# Fitting an antibody Fv to an Rx N-terminal domain

This site posed a mixed chemical problem: a binder had to cover leucine, isoleucine and methionine side chains while accommodating the carboxylates and arginine beside them. The target was an Rx N-terminal domain-containing protein from Eubacteriales, possibly just one domain of it. None of these binders was made or assayed, so all structures and binding effects are computational predictions.

Target: MEKVQSNANSKKEGTKKEGRKVQTDADVKKKAVKLVISHLKKKIAKEFSGSELVRQWVEEMEKLLEKEEFELAEYMRMRRELNDIIERIMDEEMRFKLRDSWYSFGRALDKKVKKY

Starting Fv: VH: EVQLQESGPSLVKPSQTLSLTCSVTGDSVSKEPWSWIRKFPGNKLEYMGYIKRSGKTNYHPSLKSRISITRDTSKNQYYLQLNSVTTEDTATYYCARAEGEYWGQGTSVTVSS VL: DIVLTQSPATLSVTPGDSVSLSCRASQSISKFLHWYQQKSHESPRLLIKYTRTLDSGIPSRFSGSGSGTDFTLSINSVETEDFGMYFCQQVYTVLFTFGGGTKLEIK

Co-folded model of the target and the binder:
Amino acid sequence: MEKVQSNANSKKEGTKKEGRKVQTDADVKKKAVKLVISHLKKKIAKEFSGSELVRQWVEEMEKLLEKEEFELAEYMRMRRELNDIIERIMDEEMRFKLRDSWYSFGRALDKKVKKY
Amino acid sequence: EVQLQESGPSLVKPSQTLSLTCSVTGDSVSKEPWSWIRKFPGNKLEYMGYIKRSGKTNYHPSLKSRISITRDTSKNQYYLQLNSVTTEDTATYYCARAEGEYWGQGTSVTVSS
Amino acid sequence: DIVLTQSPATLSVTPGDSVSLSCRASQSISKFLHWYQQKSHESPRLLIKYTRTLDSGIPSRFSGSGSGTDFTLSINSVETEDFGMYFCQQVYTVLFTFGGGTKLEIK
Repeated sequence: MEKVQSNANSKKEGTKKEGRKVQTDADVKKKAVKLVISHLKKKIAKEFSGSELVRQWVEEMEKLLEKEEFELAEYMRMRRELNDIIERIMDEEMRFKLRDSWYSFGRALDKKVKKY
Repeated sequence: EVQLQESGPSLVKPSQTLSLTCSVTGDSVSKEPWSWIRKFPGNKLEYMGYIKRSGKTNYHPSLKSRISITRDTSKNQYYLQLNSVTTEDTATYYCARAEGEYWGQGTSVTVSS
Repeated sequence: DIVLTQSPATLSVTPGDSVSLSCRASQSISKFLHWYQQKSHESPRLLIKYTRTLDSGIPSRFSGSGSGTDFTLSINSVETEDFGMYFCQQVYTVLFTFGGGTKLEIK
């Protein structure tokens, strides 16, 4: 079993400098995930079979995003849970739209601070 | 408000085809999955199958050779056909939206000679 | 096939009692379980979606819990209109199977 540790920044408080913010891999990933969540909420604005479970998932994801520490394993677990939900959506068209969000979530977790 | 109403015969002879109609108001048969569920004597419920928004169907494997679910969007109705019935098909038949979000009143069907 | 086993088959209580109804799945179904109520001469009514989410209009005395294989429907302070049959349904795989039901009856 192999855990993916994408956060190369091992500082306890990675953004604390005099008047400057230091962006970490975790900051970049969180920001990208927040955007994915925003778009997902629009896709589930209307009710359909299964939409409530996606809303529950979103609520739990928002709680995770509010935590100060970043644990990639928790985000990957949430992504697996989202896949389970999506693959059981009865409406095929909605399933395809939600799969796009699942892929975008994966790409968000792969983001890193850009190199110079 | 979504309402479903089953209609069809209450008595069918063995080997014949059971044909039921579900009339839907308050929603469109073309925009949601629509299903048939039956309740046997003894309170056993069986999810028979459904018709997707696309018009494709998914059936219980034990019924796959005998069942057909179709729809008529102009009448806002969908239908159950169950071929080659036996007394074991005696049940109350319900139409329902999706997994069971809304149910019709049910129609009792007896298969008997 | 995913088999759902409900227990007890019959539960006799006095109005005001708090009760729990059990549904056990033959394999893990994560949170993909619904609960239905069916009163005499009525069709089933959805109570709880996906283990714990109350359907619209369902009184807050109903609640659901569990995960994986073991699920519970709880009724806090049973009222006279609550007597009837209760069914669980797995929505994890197509072949959405139902439990055999629990009859909630007045003692």

Numbering is sequential along each chain. Binder residues carry VH or VL, and all others belong to the target. Each design was compared with its parent, the best design up to that point.

## The light-chain loops and nearby heavy-chain positions

VL p.Tyr50Thr/p.Arg52His was predicted to bind far worse. In CDR-L2, VL Tyr50 had hydrogen-bonded to the Gly50 backbone and rested against Gly50 and Leu53, while VL Arg52 only grazed Gln56. The variant could not be placed reliably. Losing the ring's reach was a plausible cause, though the mutations were not separated.

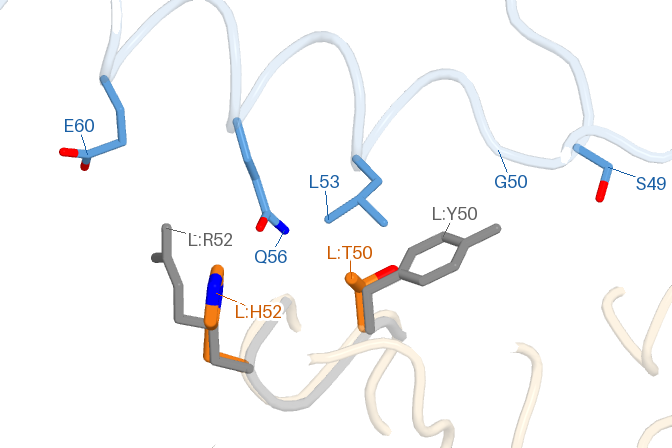
VL p.Tyr50Thr/p.Arg52His overlaid on the parent's pose near Gly50, Leu53 and Gln56, with old side chains gray, new ones orange and target residues blue. The close-ups each come from a single predicted structure, whose polar contacts are dashed; a bond that most other predictions lack is treated as absent in the text.

Computed binding fell steeply with VL p.Phe32Trp. The CDR-L1 phenylalanine had nestled against Leu53, Ile85 and Arg88. No dependable pose emerged for tryptophan, whose larger ring may not have fitted there.

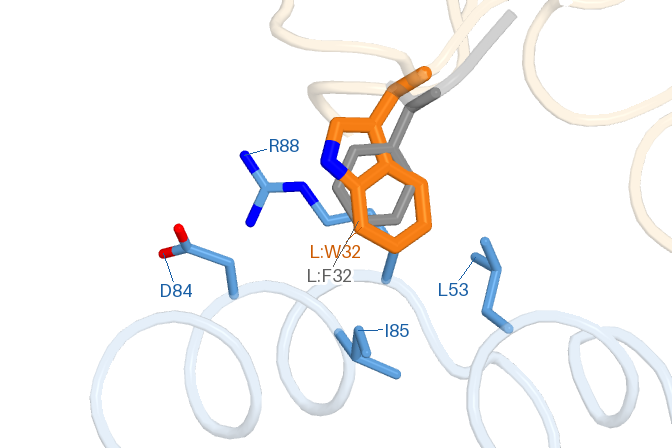
VL p.Phe32Trp beside Leu53, Ile85 and Arg88.

VL p.Val91Tyr, in CDR-L3, was predicted to bind worse. Valine had only brushed Arg88, and the variant's placement was uncertain, leaving crowding as a guess.

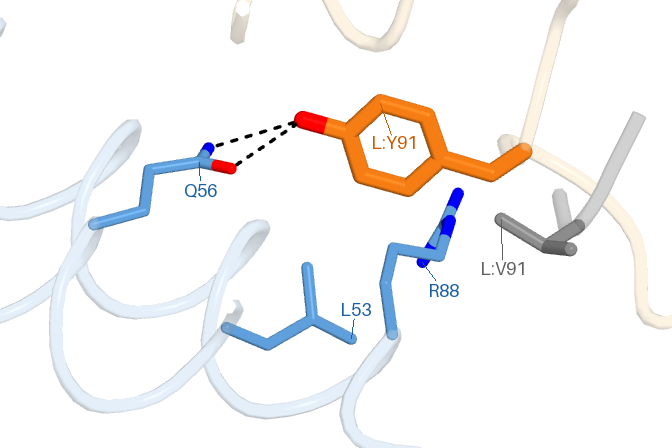
VL p.Val91Tyr with Leu53, Gln56 and Arg88.

With VH p.Glu32Val/VL p.Tyr92Glu, computed binding went far down. VH Glu32 had been peripheral, near Glu47 and Ser49, but VL Tyr92 had lain against Arg88 and hydrogen-bonded to it through both backbone and side chain. Glutamate offered a complementary charge without the aromatic surface. The pose was unresolved, and either mutation could have contributed.

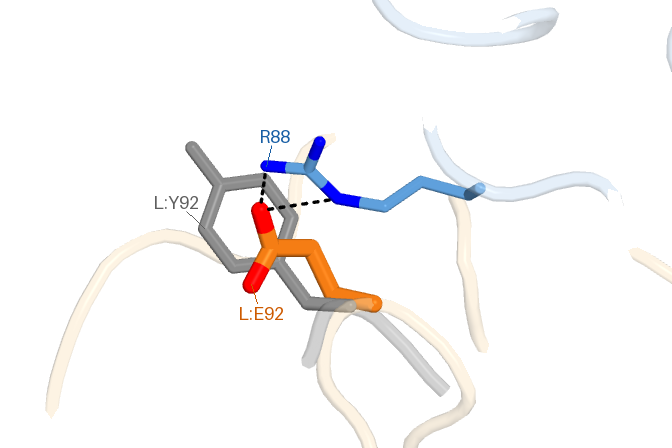
VL p.Tyr92Glu beside Arg88.

VH p.Asn58Tyr lowered computed binding. This CDR-H2 position had made no lasting target contact and the variant had no reliable pose, so contacts did not explain the loss.

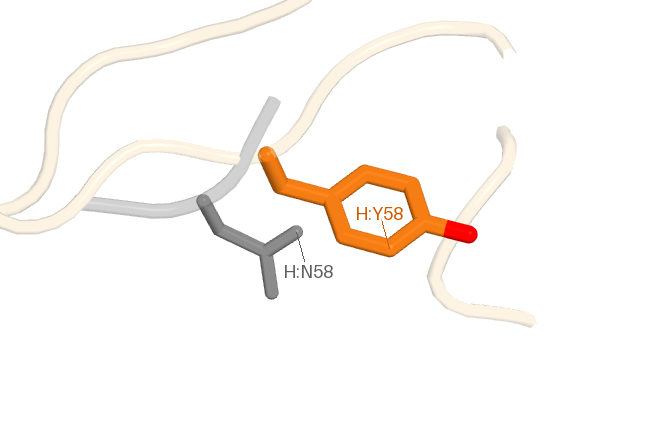
VH p.Asn58Tyr, with no target residue close enough to draw.

VH p.Glu99Asp/VL p.Phe32Trp was predicted to bind much worse, and its pose was uncertain. In CDR-H3, VH Glu99 had hydrogen-bonded to Ser49 and touched Met90. Aspartate might have fallen short of them, but the tryptophan had already been damaging alone.

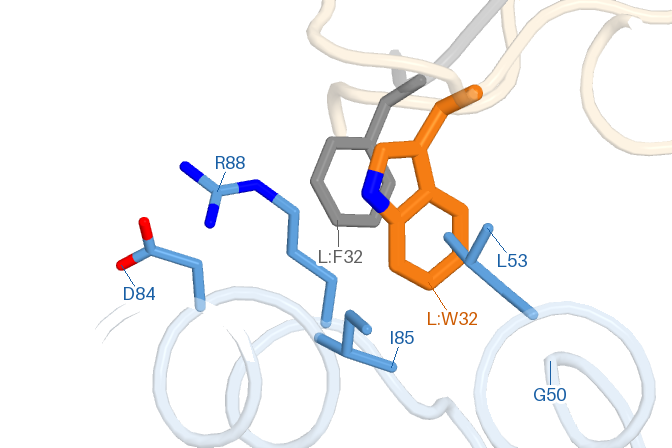
VL p.Phe32Trp near Gly50, Leu53, Ile85 and Arg88.

## The Met90 loop and the helix facing CDR-L2

VH p.Pro33Ile was predicted to bind better. Proline in CDR-H1 had contacted Met90, whereas isoleucine reached both Met90 and Asp91. VL Lys31 also gained contact with Leu53. The branched hydrocarbon probably covered the methionine loop more fully, and this design became the parent.

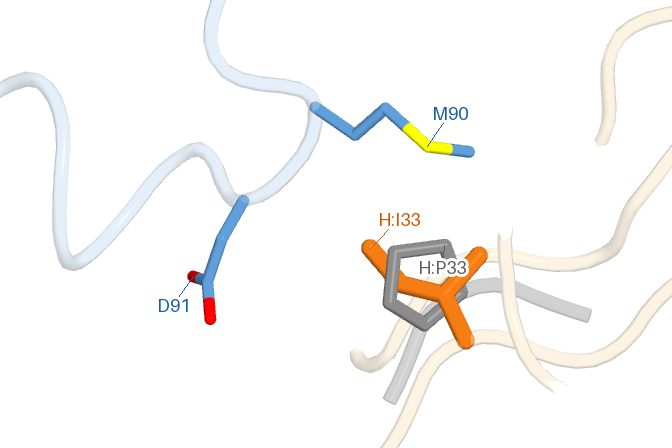
VH p.Pro33Ile against Met90 and Asp91.

Computed binding rose with VH p.Glu32Gln/VL p.Thr53Leu. VH position 32 remained marginal, trading a glancing contact with Lys46 for one with Glu47. In CDR-L2, VL Thr53 had touched Glu52 and hydrogen-bonded to Gln56, while leucine simply lay against Gln56. Nonpolar contact may have outweighed an exposed hydrogen bond, though neither mutation could be credited alone. Both were carried forward.

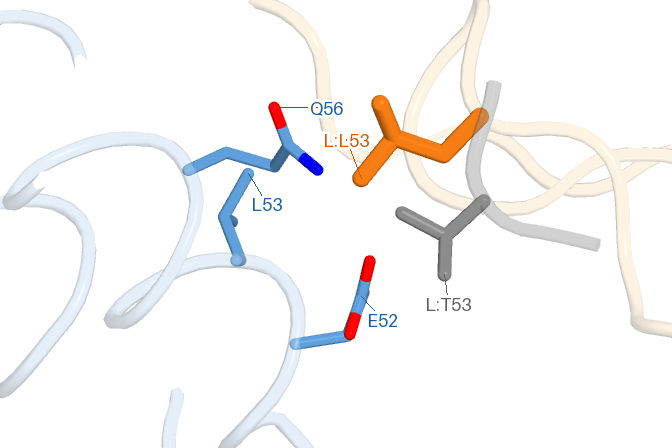
VL p.Thr53Leu with Glu52, Leu53 and Gln56.

VH p.Tyr50Phe/VL p.Tyr50Arg was predicted to bind far worse and could not be positioned with confidence. The VH mutation removed only a hydroxyl from a CDR-H2 ring touching Met90. The VL mutation replaced the ring at Gly50 and Leu53 with a flexible cation, making it the likelier cause.

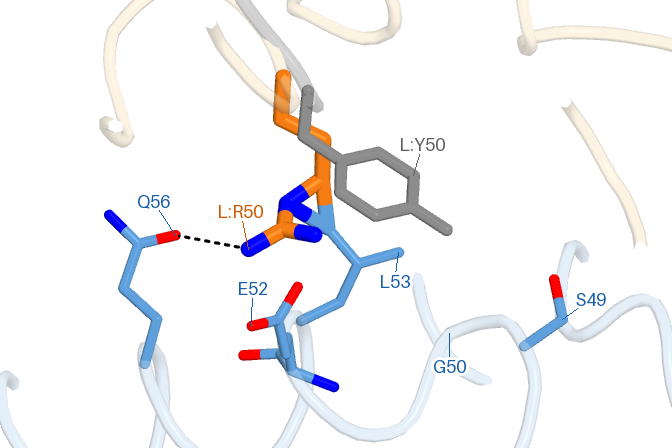
VL p.Tyr50Arg near Gly50, Glu52 and Leu53.

VH p.Tyr50Leu/VL p.Leu53Ser left computed binding about level. VH Leu50 scarcely reached Met90, but VL Ser53 hydrogen-bonded to Glu52 and Gln56, and VL Tyr50 and VL Arg52 added contacts along that helix. Meanwhile, VH Ile33 lost Asp91, VL Lys31 lost Leu53, and VH Lys52 lost its salt bridge to Glu92. Gains and losses apparently cancelled, and the parent stayed.

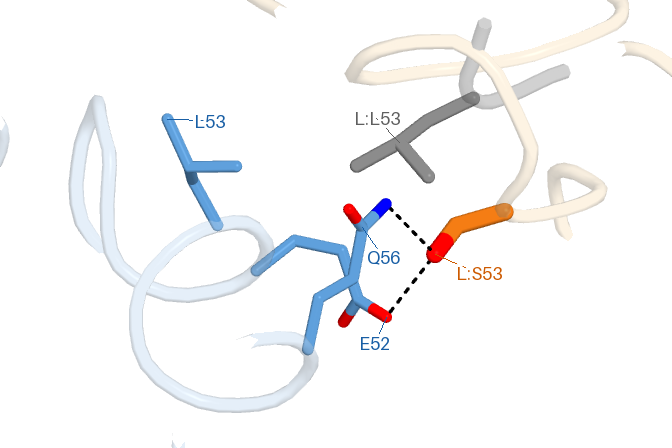
VL p.Leu53Ser with Glu52, Leu53 and Gln56.

Computed binding went down with VH p.Lys52Tyr/VL p.Leu53Thr. In CDR-H2, tyrosine gave up the Glu92 salt bridge for a faint contact with Met90. VL Thr53 recovered its Glu52 contact and Gln56 hydrogen bond, but displaced the leucine. Either exchange could have been costly.

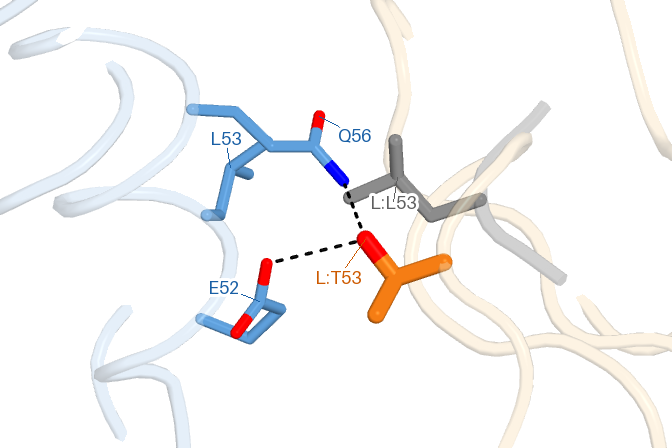
VL p.Leu53Thr near Glu52, Leu53 and Gln56.

VL p.Tyr50Arg/p.Leu53Phe was predicted to bind much worse. Arginine lay against Leu53 and Ile85 without tyrosine's hydrogen bond to Gly50, and VL Lys31 lost Leu53. Phenylalanine extended past Gln56 to Glu60. That extra reach seemingly could not compensate for the missing backbone anchor.

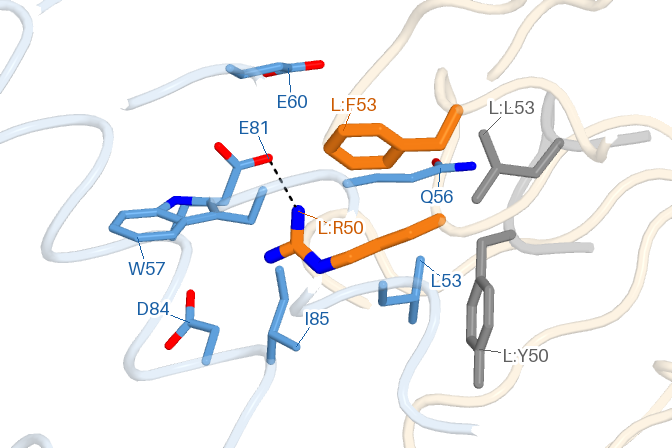
VL p.Tyr50Arg/p.Leu53Phe with Leu53, Gln56, Glu60 and Ile85.

VH p.Ile33Phe/VL p.Tyr50Arg also sent computed binding sharply down, with no trustworthy pose. It replaced both the isoleucine at Met90 and Asp91 and the tyrosine at Gly50. Since every design with VL Arg50 had fared badly, this said little about the phenylalanine.

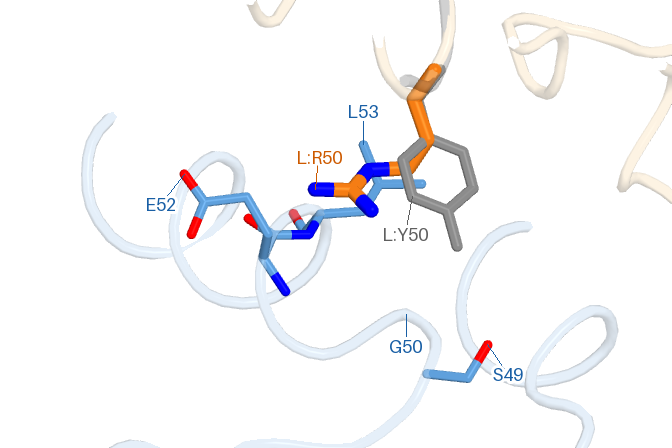
VL p.Tyr50Arg overlaid on the parent's pose near Gly50, Glu52 and Leu53.

## The charges around Arg88 and Glu92

VL p.Tyr92Arg was predicted to bind worse. Arginine still touched Arg88, but lost tyrosine's hydrogen bonds and brought like charges together. Given the earlier glutamate result, a neutral, hydrogen-bonding ring seemed to suit this spot better than either charge.

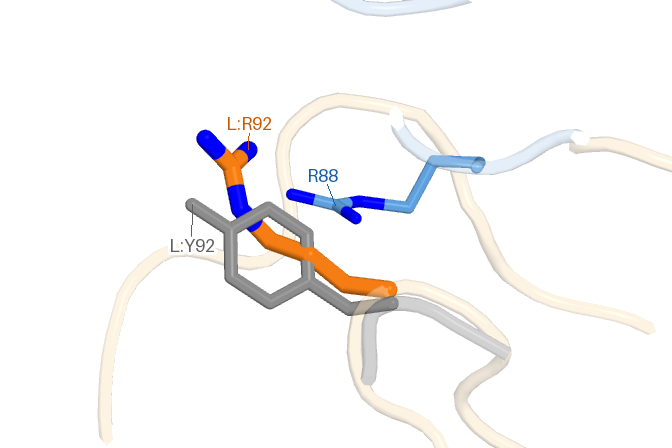
VL p.Tyr92Arg beside Arg88.

Computed binding went up with VH p.Lys52Leu/p.Glu99Gln. VH Leu52 leaned against Glu92 while VH Lys56 took over the salt bridge. Likewise, VH Gln99 settled against Met90 while VH Glu101 took over the Ser49 hydrogen bond. VL Tyr50 also gained Glu52. The pair probably helped by adding uncharged contact while neighbors preserved the polar links. Their separate effects were unknown, and both entered the parent.

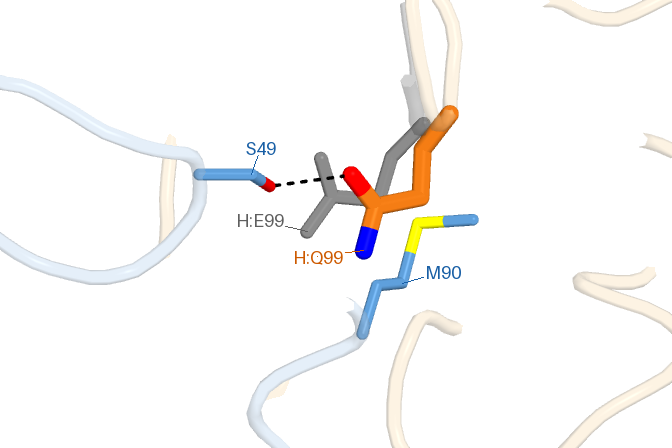
VH p.Glu99Gln with Ser49 and Met90.

## The helical face at Glu52, Leu53 and Gln56

On this parent, VL p.Phe32Trp was again predicted to bind far worse. The pose shifted: tryptophan left phenylalanine's place at Leu53 and Arg88, contacted Gly50, Ser51 and Met94, and hydrogen-bonded to the Gly50 backbone. VL Tyr50 and VL Leu53 lost Glu52, and VL Tyr92 lost its backbone bond to Arg88. This again suggested that the indole was too large for the original seat.

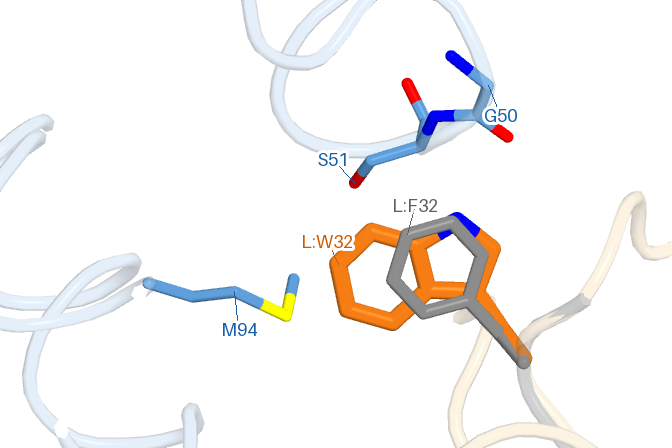
VL p.Phe32Trp near Gly50, Ser51 and Met94, with the parent overlaid on the new pose.

VL p.Leu53Thr alone drove computed binding far down. Leucine had by now spanned Glu52 and Gln56, and the revertant had no reliable pose. This supported leucine over threonine here. Polarity alone seemed an incomplete explanation, since serine had been tolerated in a paired design, so threonine's branching may also have mattered.

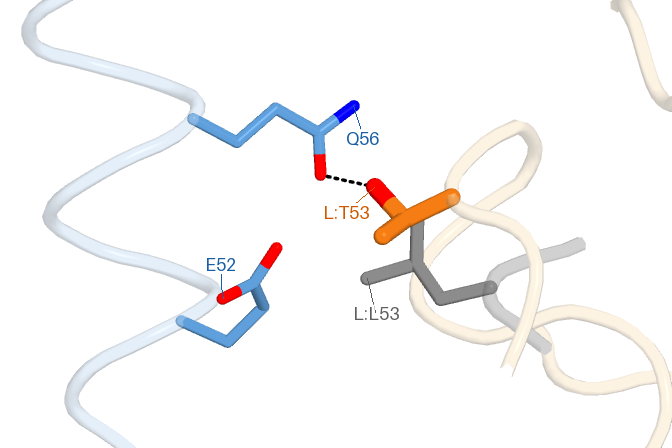
VL p.Leu53Thr with Glu52 and Gln56.

## What this target wants from a binder

The best design combined VH p.Glu32Gln/p.Pro33Ile/p.Lys52Leu/p.Glu99Gln with VL p.Thr53Leu. It was predicted to bind far better than the starting Fv, with moderate confidence in the modelled interface.

Best Fv: VH: EVQLQESGPSLVKPSQTLSLTCSVTGDSVSKQIWSWIRKFPGNKLEYMGYILRSGKTNYHPSLKSRISITRDTSKNQYYLQLNSVTTEDTATYYCARAQGEYWGQGTSVTVSS VL: DIVLTQSPATLSVTPGDSVSLSCRASQSISKFLHWYQQKSHESPRLLIKYTRLLDSGIPSRFSGSGSGTDFTLSINSVETEDFGMYFCQQVYTVLFTFGGGTKLEIK

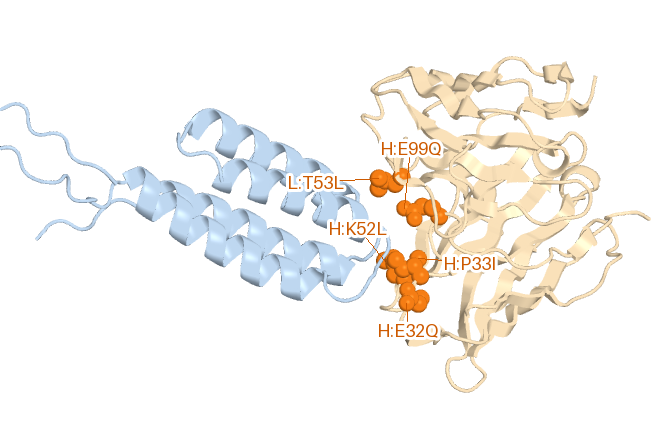
The whole final complex, with the target pale blue, the binder pale orange and side chains that differ from the start as orange spheres.

On the helices, the predictions favored VL Phe32 against Leu53 and Arg88, VL Tyr50 bonded to the Gly50 backbone, and VL Tyr92 holding Arg88. They also favored leucine at VL 53 across Glu52 and Gln56, where framework residue VL Lys49 supplied a salt bridge to Glu52.

Around Met90, they favored uncharged side chains: VH Ile33, VH Tyr50, VH Gln99 and VL Phe96. Polar partners lay around this core, with VH Arg53 pairing with Asp91 and Glu93, VH Ser54 and VH Lys56 engaging Glu92 beside VH Leu52, and VH Glu101 bonding to Ser49.

The predictions argued against tryptophan at VL 32, threonine at VL 53, arginine at VL 92, and tyrosine at VL 91 or VH 58. Replacing VL Tyr50 was also consistently unfavorable, although it was only ever tried alongside another mutation.